# Editing a nanobody against a bacterial nucleotidyl transferase domain protein

The target is a bacterial protein containing a polymerase nucleotidyl transferase domain, and the sequence used may cover just one domain.

Target sequence: MPICQRHGIHRLSAFGSRTKGTARPDSDLDLLVEFEPGQVPGLIGLSAIEIELTEALGVKVDLRTAQELSPYFREDVLRQAQVVYDASGRAP

Starting nanobody: QLQLVESGGGLVQAGGSMRLSCAASRNIADILVGWHRQAPGKQRELVAKILLGIAVYADSVKGRFTISRDNTKNTVYLQMNSLKVEDTAVYYCAASEDGLSFDYWGQGTQVTVSS

Predicted complex (target, then binder):
């Protein structure tokens, strides 16, 4: 079963330096995750998903939920984020 | 069950370009897809892989090859530019659902670069 389906991921979006064109080759990949209702993992589960994506891609993945973002930057991140996966199949 | 079908291989002169296609039998938006190649007498090697719109390349092809994906067509592409004789190989499309091992393989398409 594919990674996003297996972990109950509803939507995954890229943000940060890789979406702003400022990424260096060793930059972390910043991903914003939204989970299906009732499938939100705890901190250990979130870290396990980060590790799995990091291993698949070979770049360090930093996985965040909207609640984990600083309130001062949350709206900016949500506005700039580029959807890379959507369970409905609408992602580019 | 995922089926992968490669196309686009053939003969090309050194310095030329060629585009390979890999058509998938279902949606691949959350699936790791990679191009591998095997030259005569060599071990099969990863050339490029893509997951969630993020591409990673082998050092030998960086700057010359580009992997891309069209999710509306369930297709992954490998654009190969500035081809060298050393790029001569059978190219395979492969996919990994768990992101750890490539379990689904296409039949391969021959790319021959002549000097």
């Amino acid at each position: 079963m594919p990674i996003c389906q297996r972990h109950g991921i509803h939507r995954l979006s890229a943000f940060g330096s890789r979406t702003k064109g400022t990424a260096r080759p060793d930059s972390d990949l910043d991903l914003l995750v939204e989970f299906e209702p009732g499938q939100v993992p705890g901190l250990i589960g979130l870290s396990a998903i980060e590790i799995e994506l990091t291993e698949a891609l070979g770049v360090k993945v930093d996985l965040r939920t909207a609640q984990e973002l600083s309130p001062y930057f949350r709206e900016d991140v949500l506005r700039q984020a580029q959807v890379v996966y959507d369970a409905s199949g609408r992602a580019p | 069950q995922l089926q992968l079908v490669e196309s686009g291989g053939g003969l090309v002169q050194a310095g030329g370009s060629m585009r390979l296609s890999c058509a998938a039998s279902r949606n691949i938006a959350d699936i790791l897809v990679g191009w591998h190649r095997q030259a005569p007498g060599k071990q099969r090697e990863l050339v490029a892989k893509i997951l969630l719109g993020i591409a990673v390349y082998a050092d030998s092809v960086k700057g010359r090859f580009t992997i891309s994906r069209d999710n509306t067509k369930n297709t992954v592409y490998l654009q190969m530019n500035s081809l060298k004789v050393e790029d001569t190989a059978v190219y395979y499309c492969a996919a990994s659902e768990d992101g750890l091992s490539f379990d689904y393989w296409g039949q391969g398409t021959q790319v021959t670069v002549s000097s």

Numbering runs sequentially along each chain, without an antibody scheme. The target's site brings together its N-terminal residues (Met1 to Arg6), a helix bearing Leu53, Ala56 and Leu57, strand residues including Leu12, Leu29, Val84 and Tyr85, and its C-terminal stretch. The nanobody meets this largely hydrophobic surface mainly through its first two binding loops, CDR1 and CDR2.

All structures and binding outcomes here are computed, not measured. Each step edits the incumbent, the best design so far, and is compared with it.

## Step 1: Asp30→Ile, Ile31→Val, Leu32→Tyr

In CDR1, Asp30 rests against target Pro2, Cys4 and Tyr85, Ile31 meets target Pro2, and Leu32 grazes target Ala56. Editing all three gives a large predicted loss. The variant cannot be placed reliably on the target, so no contact identifies the cause.

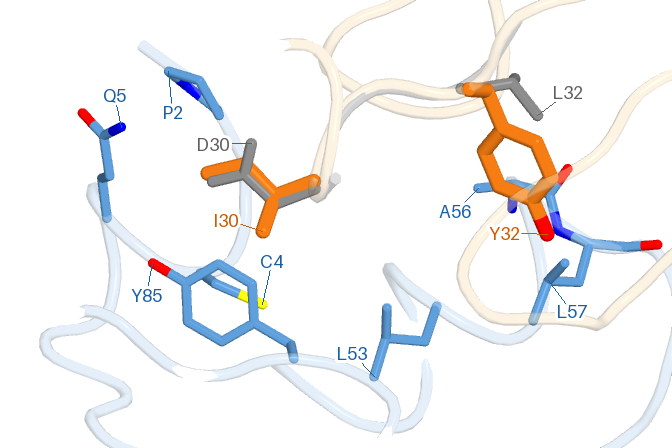
Asp30→Ile and Leu32→Tyr overlaid on the earlier pose, with old side chains gray, new ones orange, and target residues, including Pro2, Ala56 and Tyr85, blue. Throughout, dashed lines are the polar contacts of just the one model drawn; the discussion ignores those that don't recur across predictions.

## Step 2: Gly99→Ile

Gly99 in CDR3 only brushes target Ala56. With isoleucine, predicted affinity is essentially unchanged, and the incumbent stays. Ile99 lies against target Glu52 and Ala56, and binder Asp30 gains hydrogen bonds to the target backbone at Ile3 and Cys4. Added contacts need not improve a design.

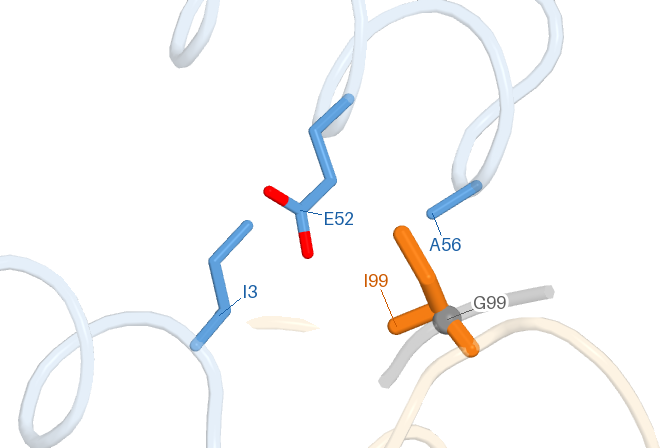
Gly99→Ile beside target Ile3, Glu52 and Ala56.

## Step 3: Asp30→Arg, Glu97→Leu, Asp98→Tyr

Binder Asp30 sits on target Pro2, Cys4 and Tyr85, while CDR3's Glu97 and Asp98 skim the target's N-terminal region. These edits are expected to reduce affinity sharply. No dependable complex emerges, and removing three negative charges while adding a positive one may be too disruptive.

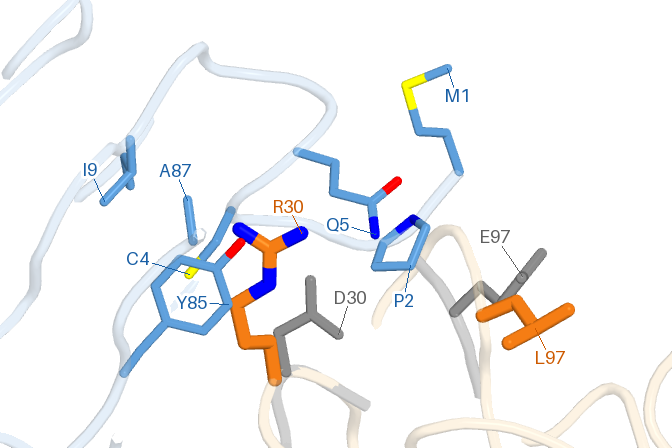
Asp30→Arg and Glu97→Leu on the earlier pose, near target Met1, Pro2 and Tyr85.

## Step 4: Asp30→Thr, Glu97→Tyr, Asp98→Glu

The same binder residues by the target's N-terminus change, this time retaining an acid at 98. The modelled interaction gets weaker. Its geometry is uncertain, though the milder charge change might explain why the loss is smaller than in step 3.

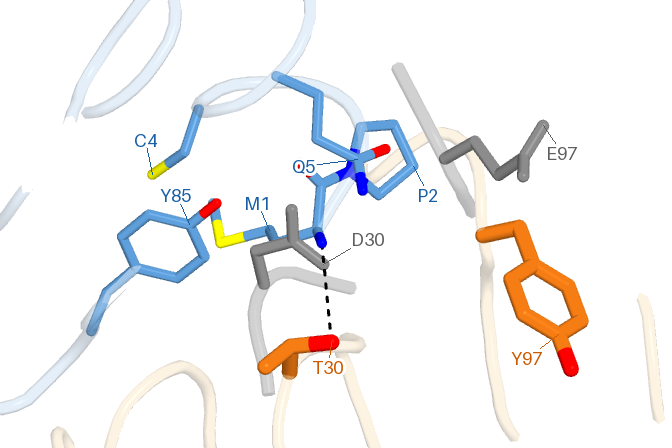
Asp30→Thr and Glu97→Tyr with target Met1, Pro2 and Tyr85.

## Step 5: Leu51→Val

Leu51 in CDR2 leans on target Leu57. Shortening it to valine is strongly disfavored by the calculation, leaving no trustworthy placement. Both side chains are hydrophobic, so leucine's reach or shape probably matters: valine is shorter and branches closer to the backbone.

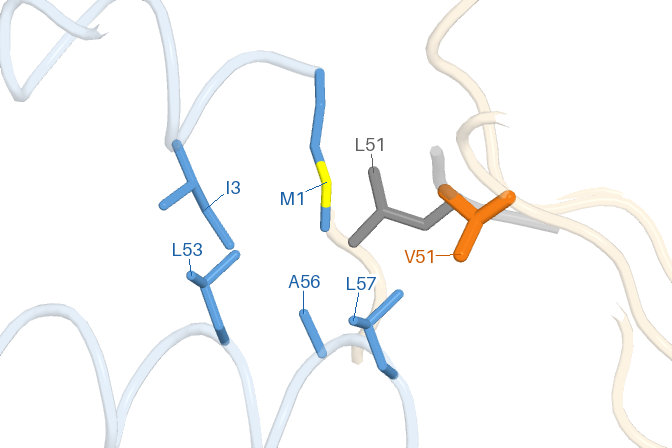
Leu51→Val facing target Leu53, Ala56 and Leu57.

## Step 6: Asp98→Tyr

Binder Asp98 makes glancing contact with target Ile3 and Glu52. With tyrosine, predicted affinity decreases and the binding orientation becomes unclear. Such faint original contacts do not explain the loss.

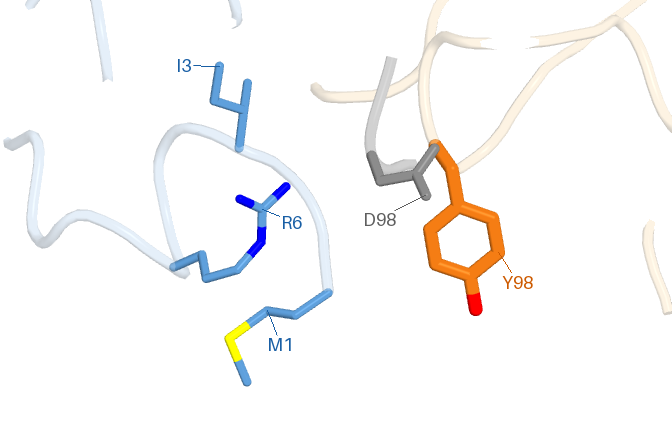
Asp98→Tyr near target Met1, Ile3 and Arg6.

## Step 7: Asp30→Asn, Ile31→Thr, Glu97→Asp

Binder Asp30 and Ile31 both touch target Pro2, which Glu97 only just reaches. The edits bring a large predicted loss, with no reliable view of the new contacts. Each looks conservative, but together they remove a charge, make a hydrophobic position polar and shorten an acid, any of which could matter.

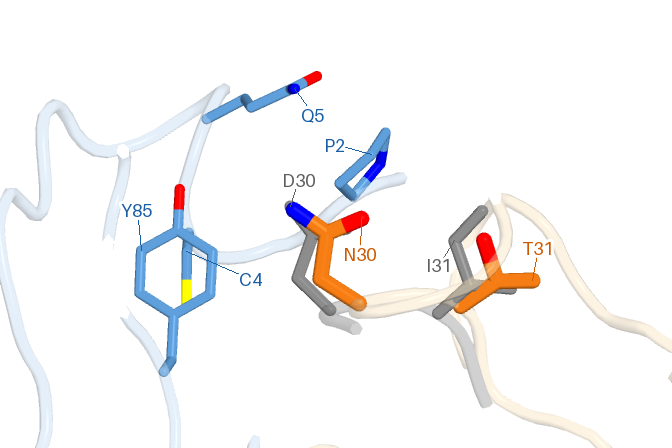
Asp30→Asn and Ile31→Thr with target Pro2, Cys4, Gln5 and Tyr85.

## Step 8: Val56→Ile

Val56 in CDR2 contacts target Leu57. Isoleucine is neutral in the calculation and is not kept. It only grazes target Leu57 and Val59, while binder Asp30 gains a hydrogen bond to the backbone of target Gln5. The extra carbon apparently adds no useful packing.

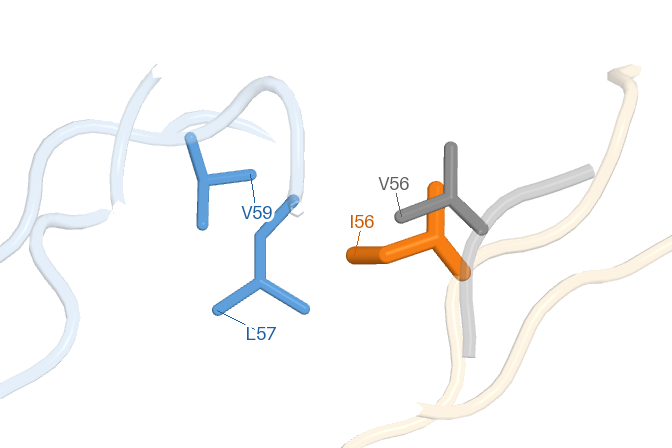
Val56→Ile beside target Leu57 and Val59.

## Step 9: Lys49→Phe

Binder Lys49 hydrogen-bonds to the backbone of target Ala56 and lies along target Leu57. With phenylalanine, the modelled interaction gets much weaker and has no settled geometry. Lysine suits the free carbonyls at a helix end, and phenylalanine's inability to donate that bond is a likely cause.

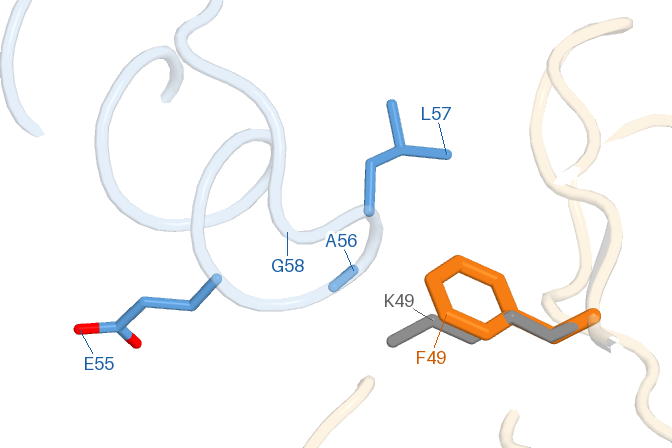
Lys49→Phe on the earlier pose, by target Glu55 through Gly58.

## Step 10: Asp30→His, Asp98→Met, Gly99→Ile

Binder Asp30 contacts target Pro2, Cys4 and Tyr85, while Asp98 and Gly99 sit at the interface's fringe. Predicted affinity decreases steeply, and the new contacts cannot be assigned. Because Gly99→Ile alone is neutral, suspicion falls on replacing one or both aspartates.

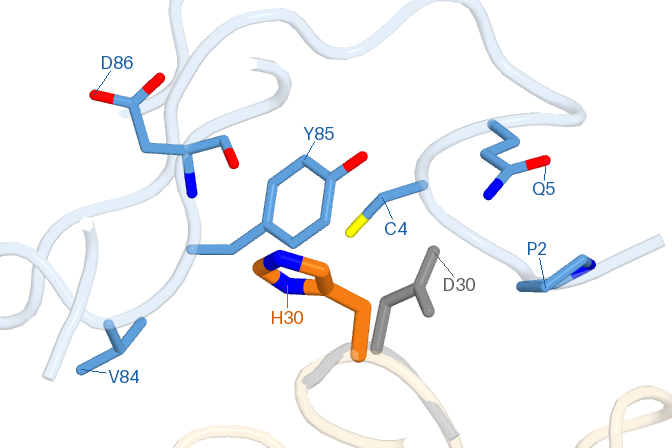
Asp30→His on the earlier pose, near target Pro2, Cys4 and Tyr85.

## Step 11: Leu52→Phe

Leu52 in CDR2 nestles among target Cys4, Leu12, Val84 and Tyr85. Phenylalanine is expected to enhance affinity, and this variant becomes the incumbent. The ring keeps those neighbors and also reaches target Leu53, probably filling the hydrophobic pocket more completely. Framework Asn71 gains a hydrogen bond to the backbone of target Ala91.

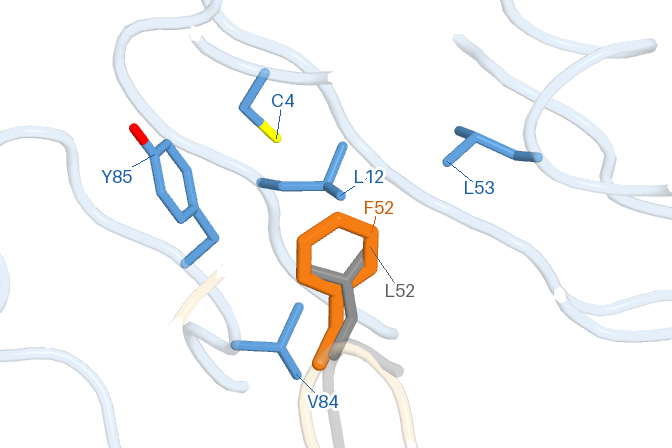
Leu52→Phe among target Cys4, Leu12, Leu53, Val84 and Tyr85.

## Step 12: Asp30→Thr, Phe52→Pro, Ile54→Val

Binder Phe52 occupies that pocket, Asp30 meets target Pro2 and Tyr85, and Ile54 touches target Leu29 and Leu57. The combination is heavily disfavored by the calculation and yields no credible placement. Proline could leave the pocket underfilled and distort CDR2, although its effect is not isolated.

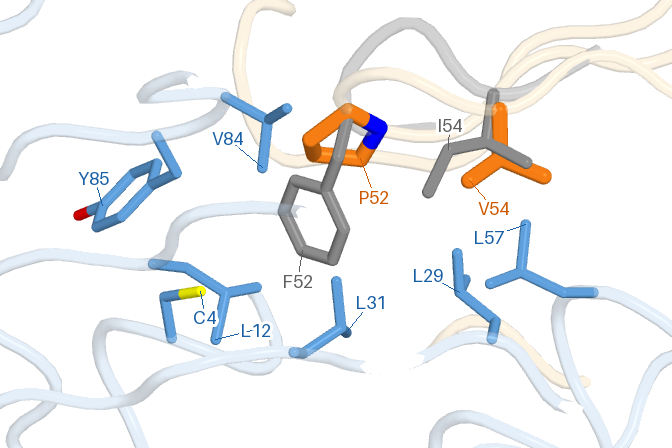
Phe52→Pro and Ile54→Val on the earlier pose, with target Leu12, Leu29, Leu57 and Tyr85.

## Step 13: Gly53→Leu, Ala55→Gly, Glu97→Ile

Binder Gly53 and Ala55 have no consistent target contact, and Glu97 skims target Met1, Pro2 and Ile3. The result is a predicted gain, and all three edits are carried forward.

The new Leu53 rests on target Val84 and Ile97 on target Met1 and Pro2, while Gly55 stays unengaged. Binder Ile31 now sits against target Pro2, Ile54 reaches target Leu31, and Lys49 adds a hydrogen bond to the backbone of target Leu57, though the Asn71 bond disappears. Broader hydrophobic contact plausibly helps, but no single edit can be credited.

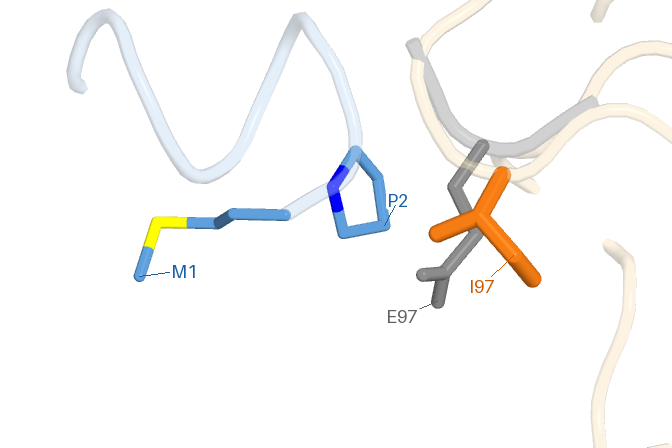
Glu97→Ile beside target Met1 and Pro2.

## Step 14: Ala29→Val

Ala29 in CDR1 lightly touches target Tyr85. Valine leaves predicted affinity about level, so the incumbent stands. It too only brushes Tyr85, perhaps being too short to do more, and binder Ile31 loses its packing against target Pro2.

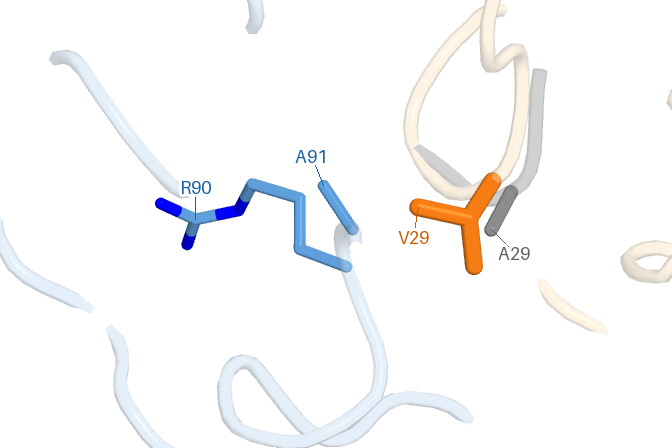
Ala29→Val near target Arg90 and Ala91.

## Step 15: Ala29→Met, Ile31→Tyr, Ile97→Glu

Binder Ala29 grazes target Tyr85, Ile31 meets target Pro2, and Ile97 covers target Met1 and Pro2. The modelled interaction gets stronger, making this variant the incumbent.

Met29 stretches across target Tyr85, Ala87, Gly89 and Arg90, and Tyr31 retains the Pro2 contact. The restored Glu97 keeps isoleucine's partners and hydrogen-bonds to the backbone of target Met1, while binder Asn27 bonds to that of target Gly89. Methionine's reach is an attractive explanation, but the other edits may contribute.

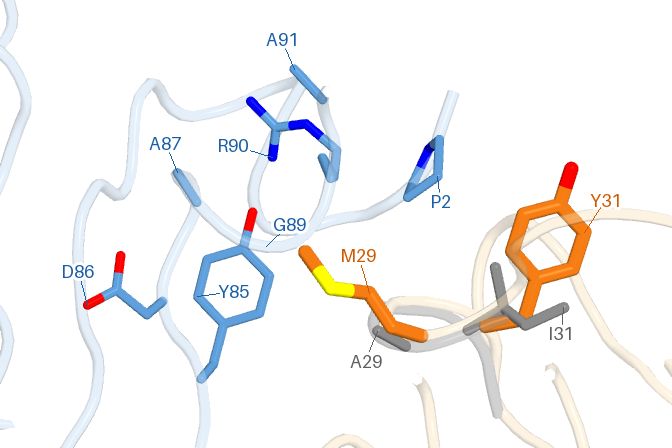
Ala29→Met and Ile31→Tyr with target Pro2, Tyr85, Ala87, Gly89 and Arg90.

## Step 16: Asn27→Asp

Asn27 in CDR1 hydrogen-bonds to the backbone of target Gly89. Aspartate makes no clear difference to predicted affinity and is not adopted. It instead contacts target Ala91 and bonds to its backbone, apparently an even trade.

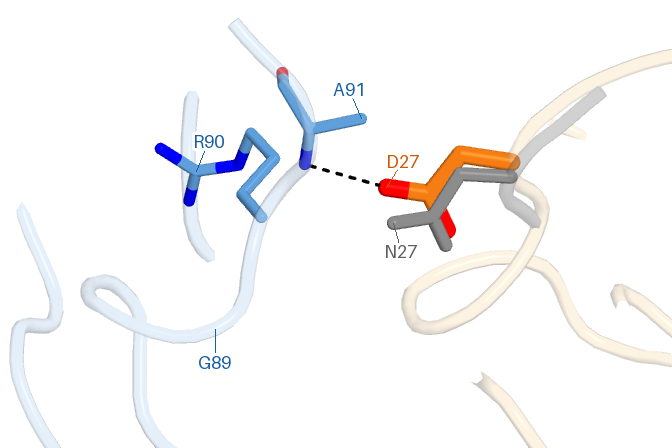
Asn27→Asp by target Gly89, Arg90 and Ala91.

## Step 17: Lys49→Phe, Phe52→Trp, Val56→Tyr

Binder Lys49 bonds to the target backbone at Ala56 and Leu57, Phe52 fills the pocket, and Val56 touches target Leu57 and Val59. The predicted loss is large, with no convincing arrangement of the complex. Lys49→Phe alone has a similar effect in step 9, so whether tryptophan or tyrosine could fit remains open.

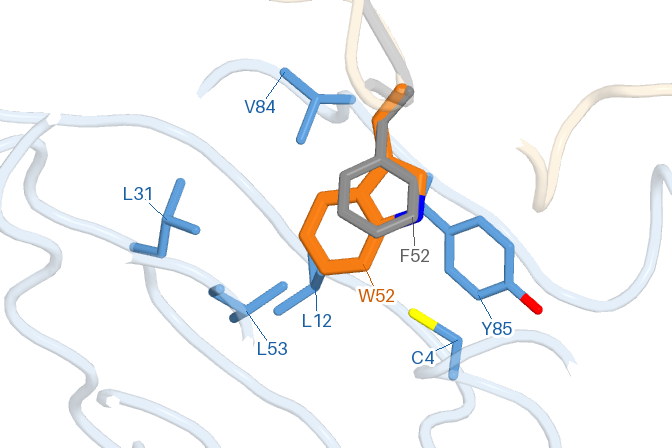
Phe52→Trp on the earlier pose, among target Cys4, Leu12, Leu53 and Tyr85.

## Step 18: Asn27→Trp, Met29→Lys, Tyr31→Leu

Binder Asn27 and Met29 engage the target's C-terminal stretch, and Tyr31 rests on target Pro2. These edits are expected to reduce affinity greatly. Trp27 touches target Arg90, Leu31 keeps the Pro2 contact, and Lys29 exchanges methionine's packing for hydrogen bonds to the target backbone at Asp86 and Gly89. Binder Glu97 also lets go of target Met1. The new polar bonds may not repay the lost packing and the cost of stripping water from lysine.

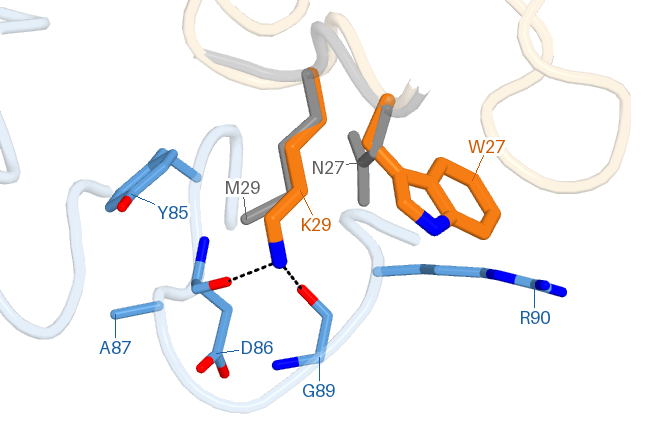
Met29→Lys and Asn27→Trp near target Tyr85, Asp86, Gly89 and Arg90.

## Step 19: Met29→Ala, Leu53→Arg, Phe102→Tyr

Binder Met29 lies across target Tyr85, Ala87, Gly89 and Arg90. Binder Leu53 contacts target Val84 and shares a backbone hydrogen bond with it, while Phe102 has no lasting contact. Predicted affinity decreases.

Neither Ala29 nor Tyr102 engages the target, and Arg53 still touches Val84 but without the bond. Binder Asn27 loses target Gly89, and Asp30 loses target Tyr85. Shortening residue 29 may loosen CDR1, though arginine could share the blame.

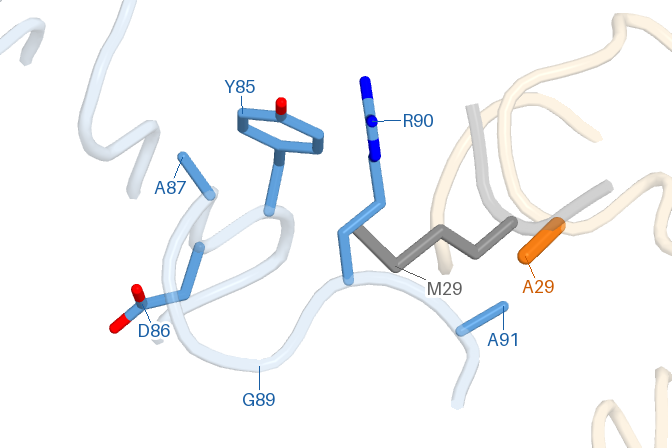
Met29→Ala with target Tyr85, Ala87, Gly89 and Arg90.

## The final design

The best design is the incumbent from step 15, a large predicted gain over the start with a confidently modelled interface. It carries Ala29→Met, Ile31→Tyr, Leu52→Phe, Gly53→Leu and Ala55→Gly.

Final sequence: QLQLVESGGGLVQAGGSMRLSCAASRNIMDYLVGWHRQAPGKQRELVAKILFLIGVYADSVKGRFTISRDNTKNTVYLQMNSLKVEDTAVYYCAASEDGLSFDYWGQGTQVTVSS

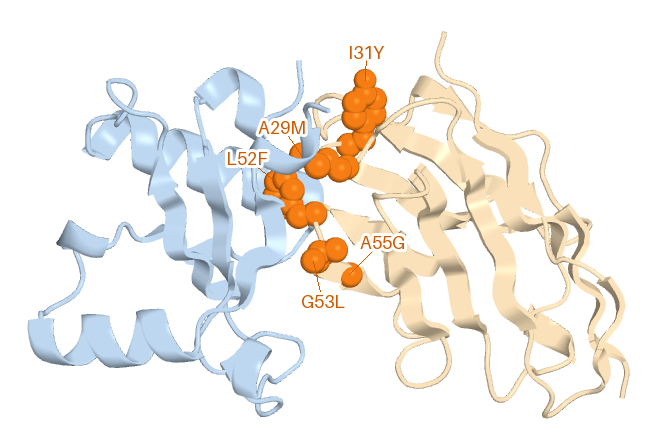
The whole final complex, with the target pale blue, the binder pale orange and side chains that differ from the start as orange spheres.

## What this target wants from a binder

The predictions favor a hydrophobic CDR2. Phe52, the only improvement isolated by a single edit, fills the pocket lined by target Cys4, Leu12, Leu53, Val84 and Tyr85. Binder Leu51, Ile54 and Val56 surround target Leu57, binder Leu53 lies on target Val84, and Lys49 donates hydrogen bonds to the target's helix end.

Around this core, with evidence from combined edits, they favor a long nonpolar side chain at binder position 29 and acids at 30 and 97, which hydrogen-bond to target Gln5 and the Met1 backbone, respectively. Binder Tyr31 covers target Pro2.

The calculations argue against shortening binder Leu51 to valine, replacing Lys49 with phenylalanine or putting tyrosine at 98. Every combination that replaces Asp30 is also disfavored, although that position is never edited alone.